# Swapping residues in a nanobody against a Flavobacteriaceae cytoskeletal protein

The surface this nanobody covers is made of β-strands, adjoining loops and a helix near the target's C-terminus. The target is a polymer-forming cytoskeletal protein from unclassified Flavobacteriaceae, possibly just one domain of it.

Target: MNNSEISGRYSHIESTTKFKGDIISDADFRIDGELDGNIKTKGKLIVGKSGKLNGTIECDAADIEGLVNGTLKVTNTLSLKSSSKIDGDIYIGKLIVEGGAKFNANCSMRSADRNALKNISKFAKPHEKTA

Starting nanobody: QVQLQESGGGSVQAGGSLRLSCVASGSDFFIFGMDWYRQAPGKQRELVAGITMLDRTEYGDFVKGRFTISRDNAKNTVYLQMDSLKPEDTAVYYCAALIARKGQDGDPYWGHGTQVTVSS

A model of the two together, with the target as the first chain:
Amino acid sequence: MNNSEISGRYSHIESTTKFKGDIISDADFRIDGELDGNIKTKGKLIVGKSGKLNGTIECDAADIEGLVNGTLKVTNTLSLKSSSKIDGDIYIGKLIVEGGAKFNANCSMRSADRNALKNISKFAKPHEKTA
Amino acid sequence: QVQLQESGGGSVQAGGSLRLSCVASGSDFFIFGMDWYRQAPGKQRELVAGITMLDRTEYGDFVKGRFTISRDNAKNTVYLQMDSLKPEDTAVYYCAALIARKGQDGDPYWGHGTQVTVSS
């Protein structure tokens, strides 16, 4: 049974594959090969140790073990593992960095958590923002 | 800086429809998502609908399929299609943006609101 292909939940660029172009996916995606282009997924992106991405990532969450050169736009959590190397720009909700991760990147954090916005409505008028 | 401008509010009879729009403008920012909230007199502000840059949507429980959030391909405009409106939907509707901005953390970005009035 092919769960990830049937559900669209999981797709994979194997380490022997080099792809040039844009990928749009509804499910989790793993890159162990090389992508020269852009990827947008509604799920989690994993860039394995052998993975290399040149371009822009848009995803819900990402675990990076390999190399990314470009822009990461991660709605929720970006996790940089000890073997990761990032060069470029990062726009994220939450950042987790393991010791040994290398990055030369400008990091811009989300100004508010969506859950925090919902909870603000229970406390005060909009212009009196206290968390 | 980022500015949010709502439009499309107004008065309608129960059972009617309205379409709200919110346009984000400015520079040096990235928008992770945009939400609609509403606040009726004497009540707390509550989430109506939200949509992320990945087109994931969320709706308040009271919506029950009557409202639909969407966004333009330009991704700086979000719409709220409100169908089967009820008098209890009467409120000021606010657009909010979940933003990453270089060099500064700040308050959530809110529009100034647009009035929706539903007559029985």

All structures and binding effects here are predictions from computer-built interfaces, not measurements. Numbering runs sequentially along each chain, without an antibody scheme. Residues belong to the binder unless marked as the target's.

## The CDR loops and the target's helix

Q: The starting design has no reliable docking position, so CDR1's F30 and D35 have no known partners. Which way do F30A and D35H together shift affinity?

A: Downward, by prediction, so the start remains the running best. The variant has no reliable placement either, leaving no contacts to explain the drop.

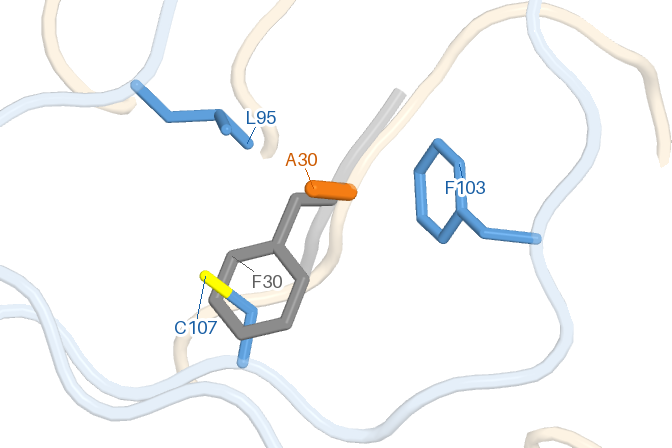
F30A near target L95, F103 and C107, with the old binder overlaid on the new pose; old side chains are gray, new ones orange and target residues blue. Here and below, any dashes link polar atoms that lie close in one sampled model; some don't hold up in repeat predictions, and the text doesn't count them.

Q: CDR3's L98 and P108 likewise lack known partners. Would L98E with P108L make the binder better?

A: Probably, yes, and both swaps are carried forward. A defined interface appears: E98 forms a salt bridge with target R110, hydrogen-bonds to the backbone of target S111 and lies against target R114. L108 rests on the helix at target R114 and L117. An acid plausibly suits this basic patch, and leucine the greasy surface beside it, though their contributions cannot be separated.

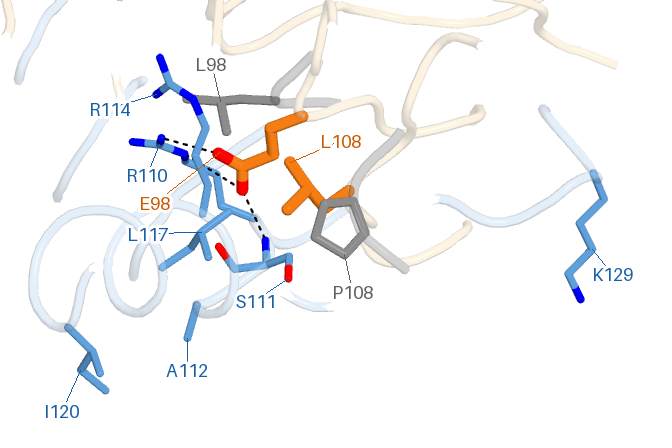
L98E and P108L with target R110, S111, R114 and L117.

Q: In CDR3, K102 forms a salt bridge with target D89 and touches target N106, while D107 sits near the like-charged target D113. Could K102F with D107N boost binding?

A: No, predicted binding falls. F102 still touches target D89 but cannot pair with its charge, and N107 only grazes target S111. Losing the salt bridge may outweigh any relief from repulsion.

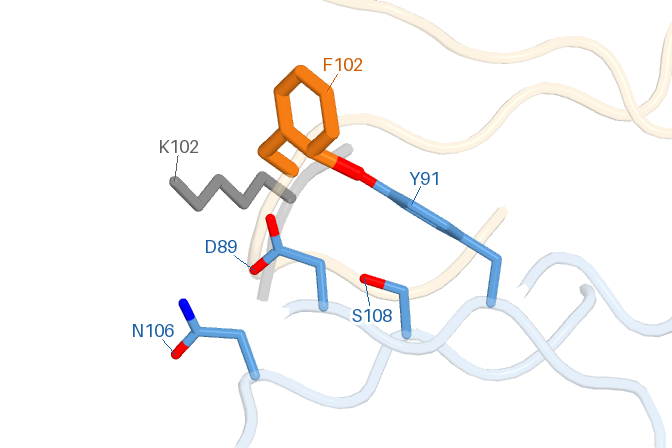
K102F with target D89, Y91, N106 and S108.

Q: CDR2's I51 brushes target R114, and CDR3's Y109 lies against target A131. How do I51P and Y109S affect affinity?

A: Computed affinity decreases. The binder repositions, S109 finds no lasting partner and P51 just grazes target K118. M53 loses target K73 and V74, and L54 loses target K40, suggesting that the swaps unsettle CDR2.

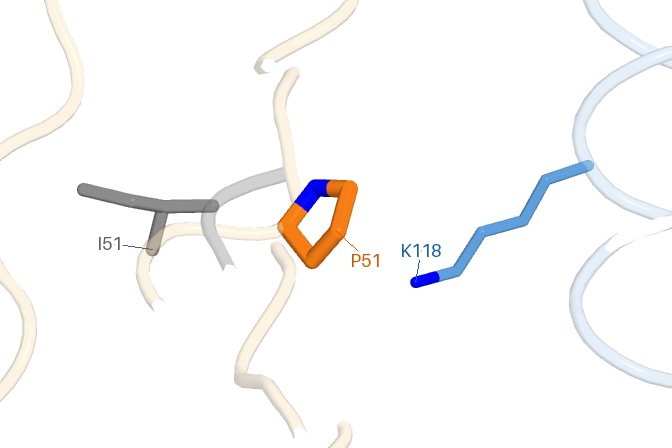
I51P near target K118, with the old binder overlaid on the new pose.

## CDR1 and CDR2 on the strands

Q: CDR2's M53 rests against target K73, V74 and T75. Does M53F make the binder stickier?

A: Yes, much stickier in the model, and it joins the running best. F53 keeps those partners and adds target E58. A broad, rigid ring probably covers the nonpolar parts of these residues better than flexible methionine does.

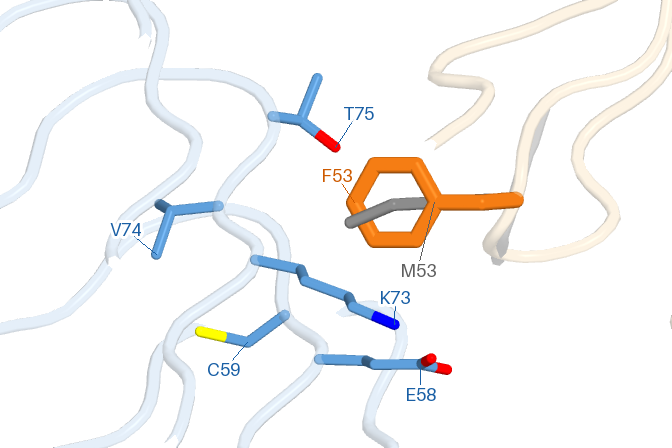
M53F with target E58, C59, K73, V74 and T75.

Q: In CDR1, F30 leans on target K73 and Y91, and G33 brushes target R114. Is F30Q with G33K a downgrade?

A: Yes, a large predicted downgrade, and the binder no longer docks reliably. Losing the ring could be responsible, as could forcing a long, positive side chain toward the target's arginine.

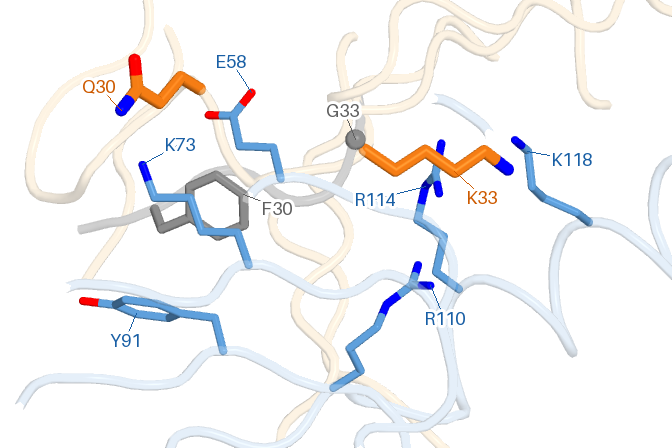
F30Q and G33K overlaid on the earlier pose, near target K73, Y91, R110 and R114.

Q: F30 contacts target K73 and Y91, while F53 covers target E58 and K73 through T75. Which way do F30D and F53I move affinity?

A: Sharply downward, by prediction. D30 gains a salt bridge with target K73 but gives up target Y91. I53 adds a backbone hydrogen bond to target K40 but loses target V74. The new polar bonds apparently cannot replace the two rings.

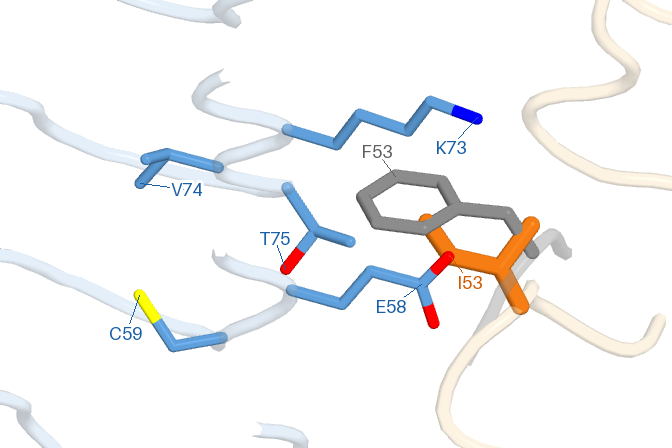
F53I with target E58, K73, V74 and T75.

## The strand edge and neighbouring patches

Q: In CDR3, Q104's backbone hydrogen-bonds to target S108, and G106 pairs backbone to backbone with target M109. Would Q104Y with G106H improve the binder?

A: Probably not; it looks far worse. Both bonds survive, and H106 adds contacts along target S108 through R110. However, G103 and E98 lose hydrogen bonds to target S108 and S111, respectively, and F53 loses target V74. The added bulk may dislodge the neighbours.

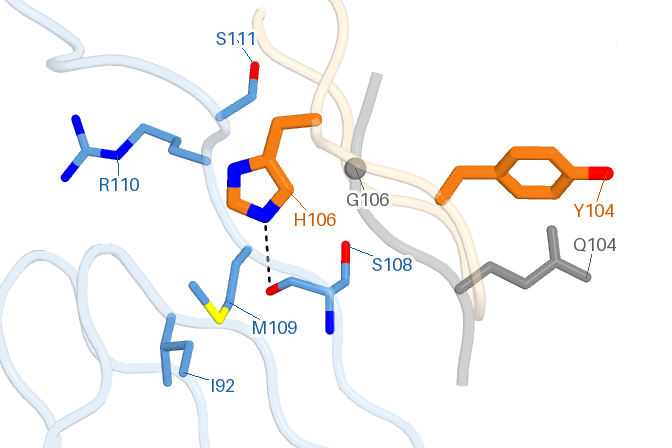
Q104Y and G106H with target S108, M109, R110 and S111.

Q: CDR1's F32 touches target Y91 and R110, and CDR2's L54 spans target K40, K42 and E58 through D60. Could F32W with L54V strengthen binding?

A: No, modelled binding weakens. W32 additionally reaches target V74 and I92, but V54 retains only target E58 and C59. Valine's shorter reach may cost more than tryptophan adds, although neither swap is tried alone.

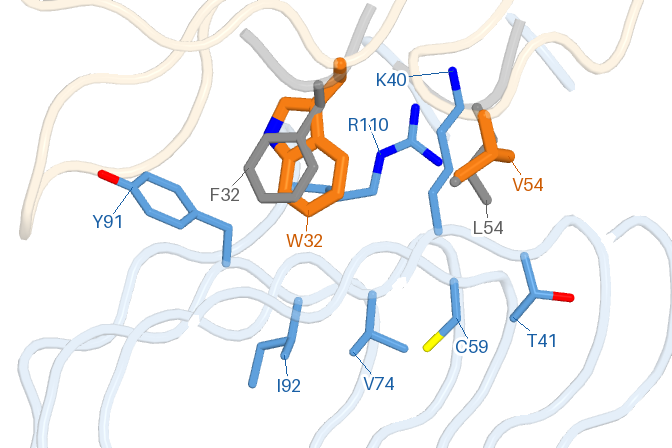
F32W and L54V with target K40, C59, V74, Y91, I92 and R110.

Q: CDR2's T52 grazes target R114, and CDR3's R101 hydrogen-bonds to target S108 through its backbone. What do T52N and R101P do to affinity?

A: Nothing discernible in the prediction, and neither is kept. N52 makes only glancing contacts, and P101 preserves the backbone bond. Neither original side chain seems to contribute much.

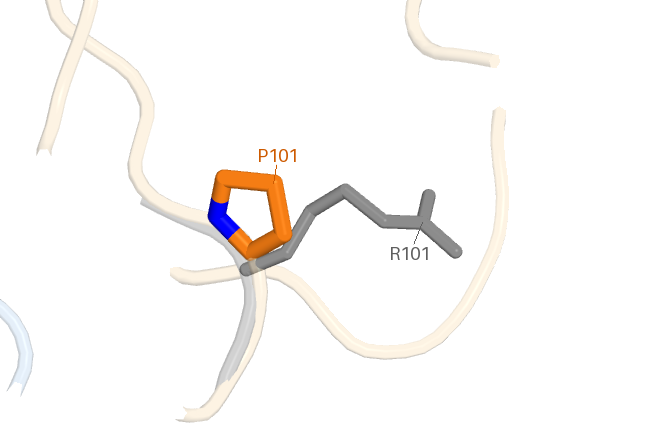
R101P, with no target residue near enough to draw.

## Residue 53 and the CDR3 contacts

Q: F53 lies against target E58, K73, V74 and T75. Does F53Y make the binder stickier?

A: No, it is predicted to be far less sticky. Y53 hydrogen-bonds to the target backbone at C59, K73, V74 and T75, yet loses the nonpolar contact with target V74. Burying a hydroxyl costs it its bonds to water and may keep the ring from seating well.

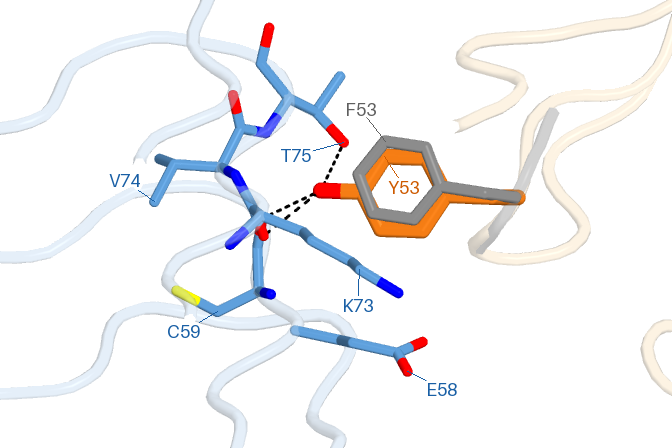
F53Y with target E58, C59, K73, V74 and T75.

Q: F53 occupies that same patch, and G106 pairs with target M109's backbone. Should F53N with G106L count as a downgrade?

A: Yes, a severe one in the model, with no dependable docking position left. Asparagine is probably too small and polar to replace the ring, and leucine may crowd CDR3.

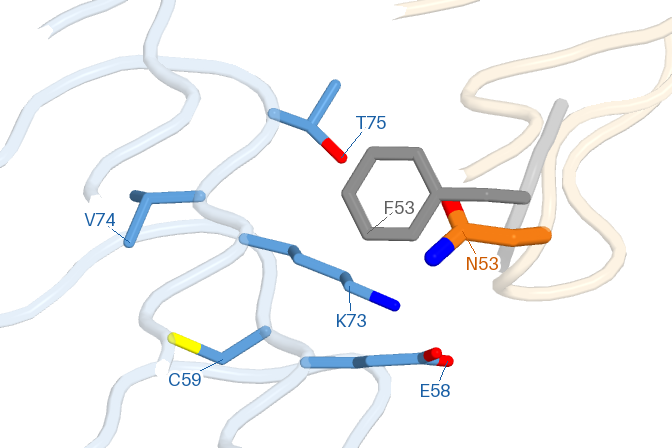
F53N with target E58, K73, V74 and T75.

Q: E98 engages target R110, S111 and R114, while R101's backbone bonds to target S108. In which direction do E98G and R101T shift affinity?

A: Steeply downward, by prediction. T101 keeps the backbone bond, but G98 has no stable partner, and D35 loses its salt bridge with target K118. Since position 101 tolerates proline in an earlier pair, the missing glutamate is the likelier cause.

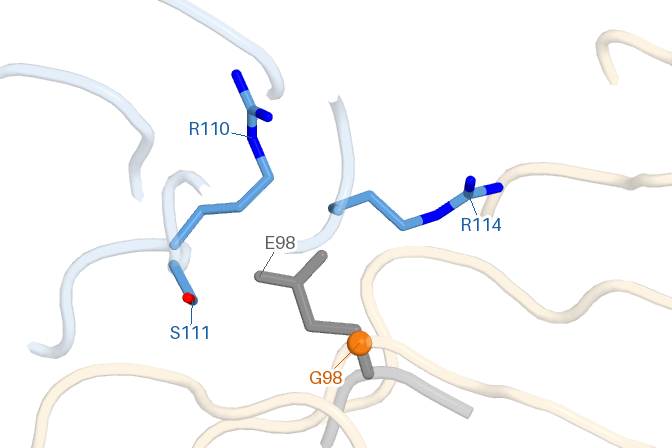
E98G with target R110, S111 and R114.

Q: F53 covers the patch around target V74, and G106 bonds to target M109's backbone. Would F53A with G106P make a better binder?

A: Probably not; it looks much worse. A53 scarcely reaches the target, and P106, which has no amide hydrogen to donate, loses the backbone bond. The binder moves, breaking D35's salt bridges with target R114 and K118. Either swap could be responsible.

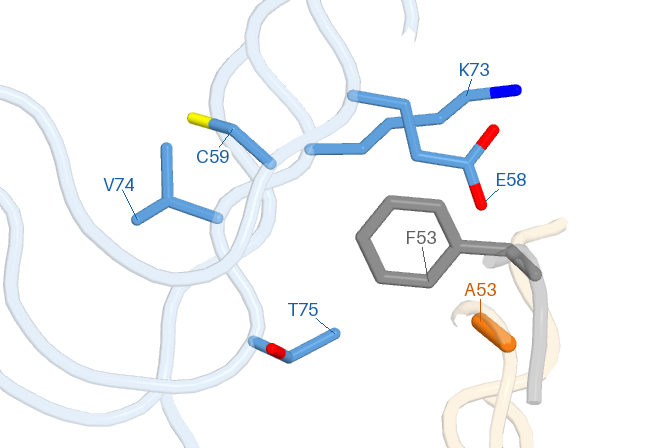
F53A with target E58, K73, V74 and T75.

Q: E98 forms a salt bridge with target R110, and G103's backbone bonds to target S108. Could E98Q with G103I boost binding?

A: No, computed binding drops greatly. The binder settles differently, with Q98 against target A112 and D113 and I103 lacking a steady contact. Glutamine keeps glutamate's shape but not its charge, and isoleucine may distort a bend that glycine permits.

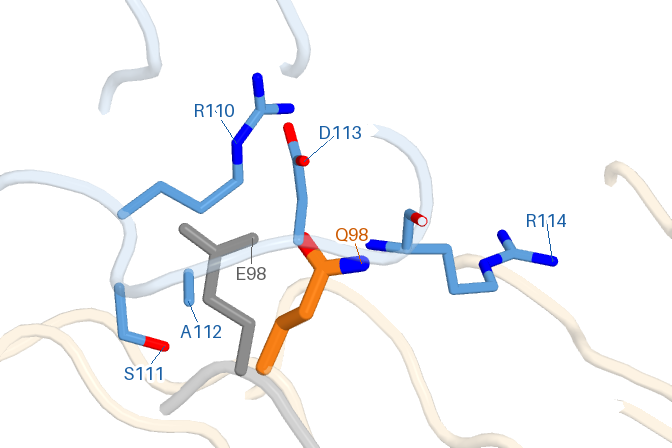
E98Q with target R110, S111, A112, D113 and R114.

Q: K102 touches target D89 and N106, and G106 pairs with target M109's backbone. How do K102R and G106A affect affinity?

A: Predicted affinity increases, and both swaps are kept. R102 stays against target D89, and A106 preserves the backbone bond. The contacts do not explain the gain, since several are lost, including D35's salt bridge with target R114. Alanine might stiffen the loop without crowding it.

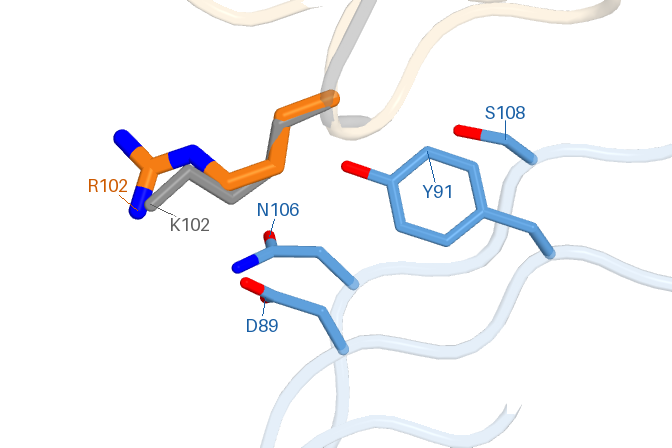
K102R near target D89, Y91, N106 and S108, with the old binder overlaid on the new pose.

## The whole interface

The overall best carries M53F, L98E, K102R, G106A and P108L. It docks confidently and is predicted to bind far better than the start.

Final nanobody: QVQLQESGGGSVQAGGSLRLSCVASGSDFFIFGMDWYRQAPGKQRELVAGITFLDRTEYGDFVKGRFTISRDNAKNTVYLQMDSLKPEDTAVYYCAAEIARRGQDADLYWGHGTQVTVSS

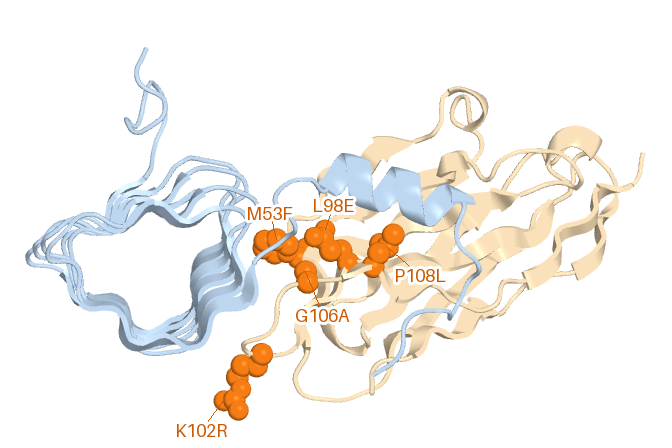
The final complex, with the target pale blue, the binder pale orange and side chains that differ from the start as orange spheres.

## What this target wants

On the strands, the predictions favor nonpolar coverage. The clearest case is phenylalanine at 53, against target E58 and K73 through T75, where single swaps show it outperforming both methionine and tyrosine. Paired swaps also support keeping F30 against target K73 and Y91, and L54 stretching from target K40 to D60.

Toward the helix, they favor acids facing basic residues, with E98 at target R110 and D35 at target K118, plus leucine at 108 against target L117. In CDR3, they favor a positive side chain at 102 beside target D89, and glycine at 103 and alanine at 106, whose backbones bond to target S108 and M109.

The predictions discourage polar or small residues at 53, an uncharged residue at 98, bulk at 33, 103 or 106, and proline at 51 or 106, though most of this evidence comes from paired swaps. Extra hydrogen bonds are not expected to help when they displace close nonpolar contact.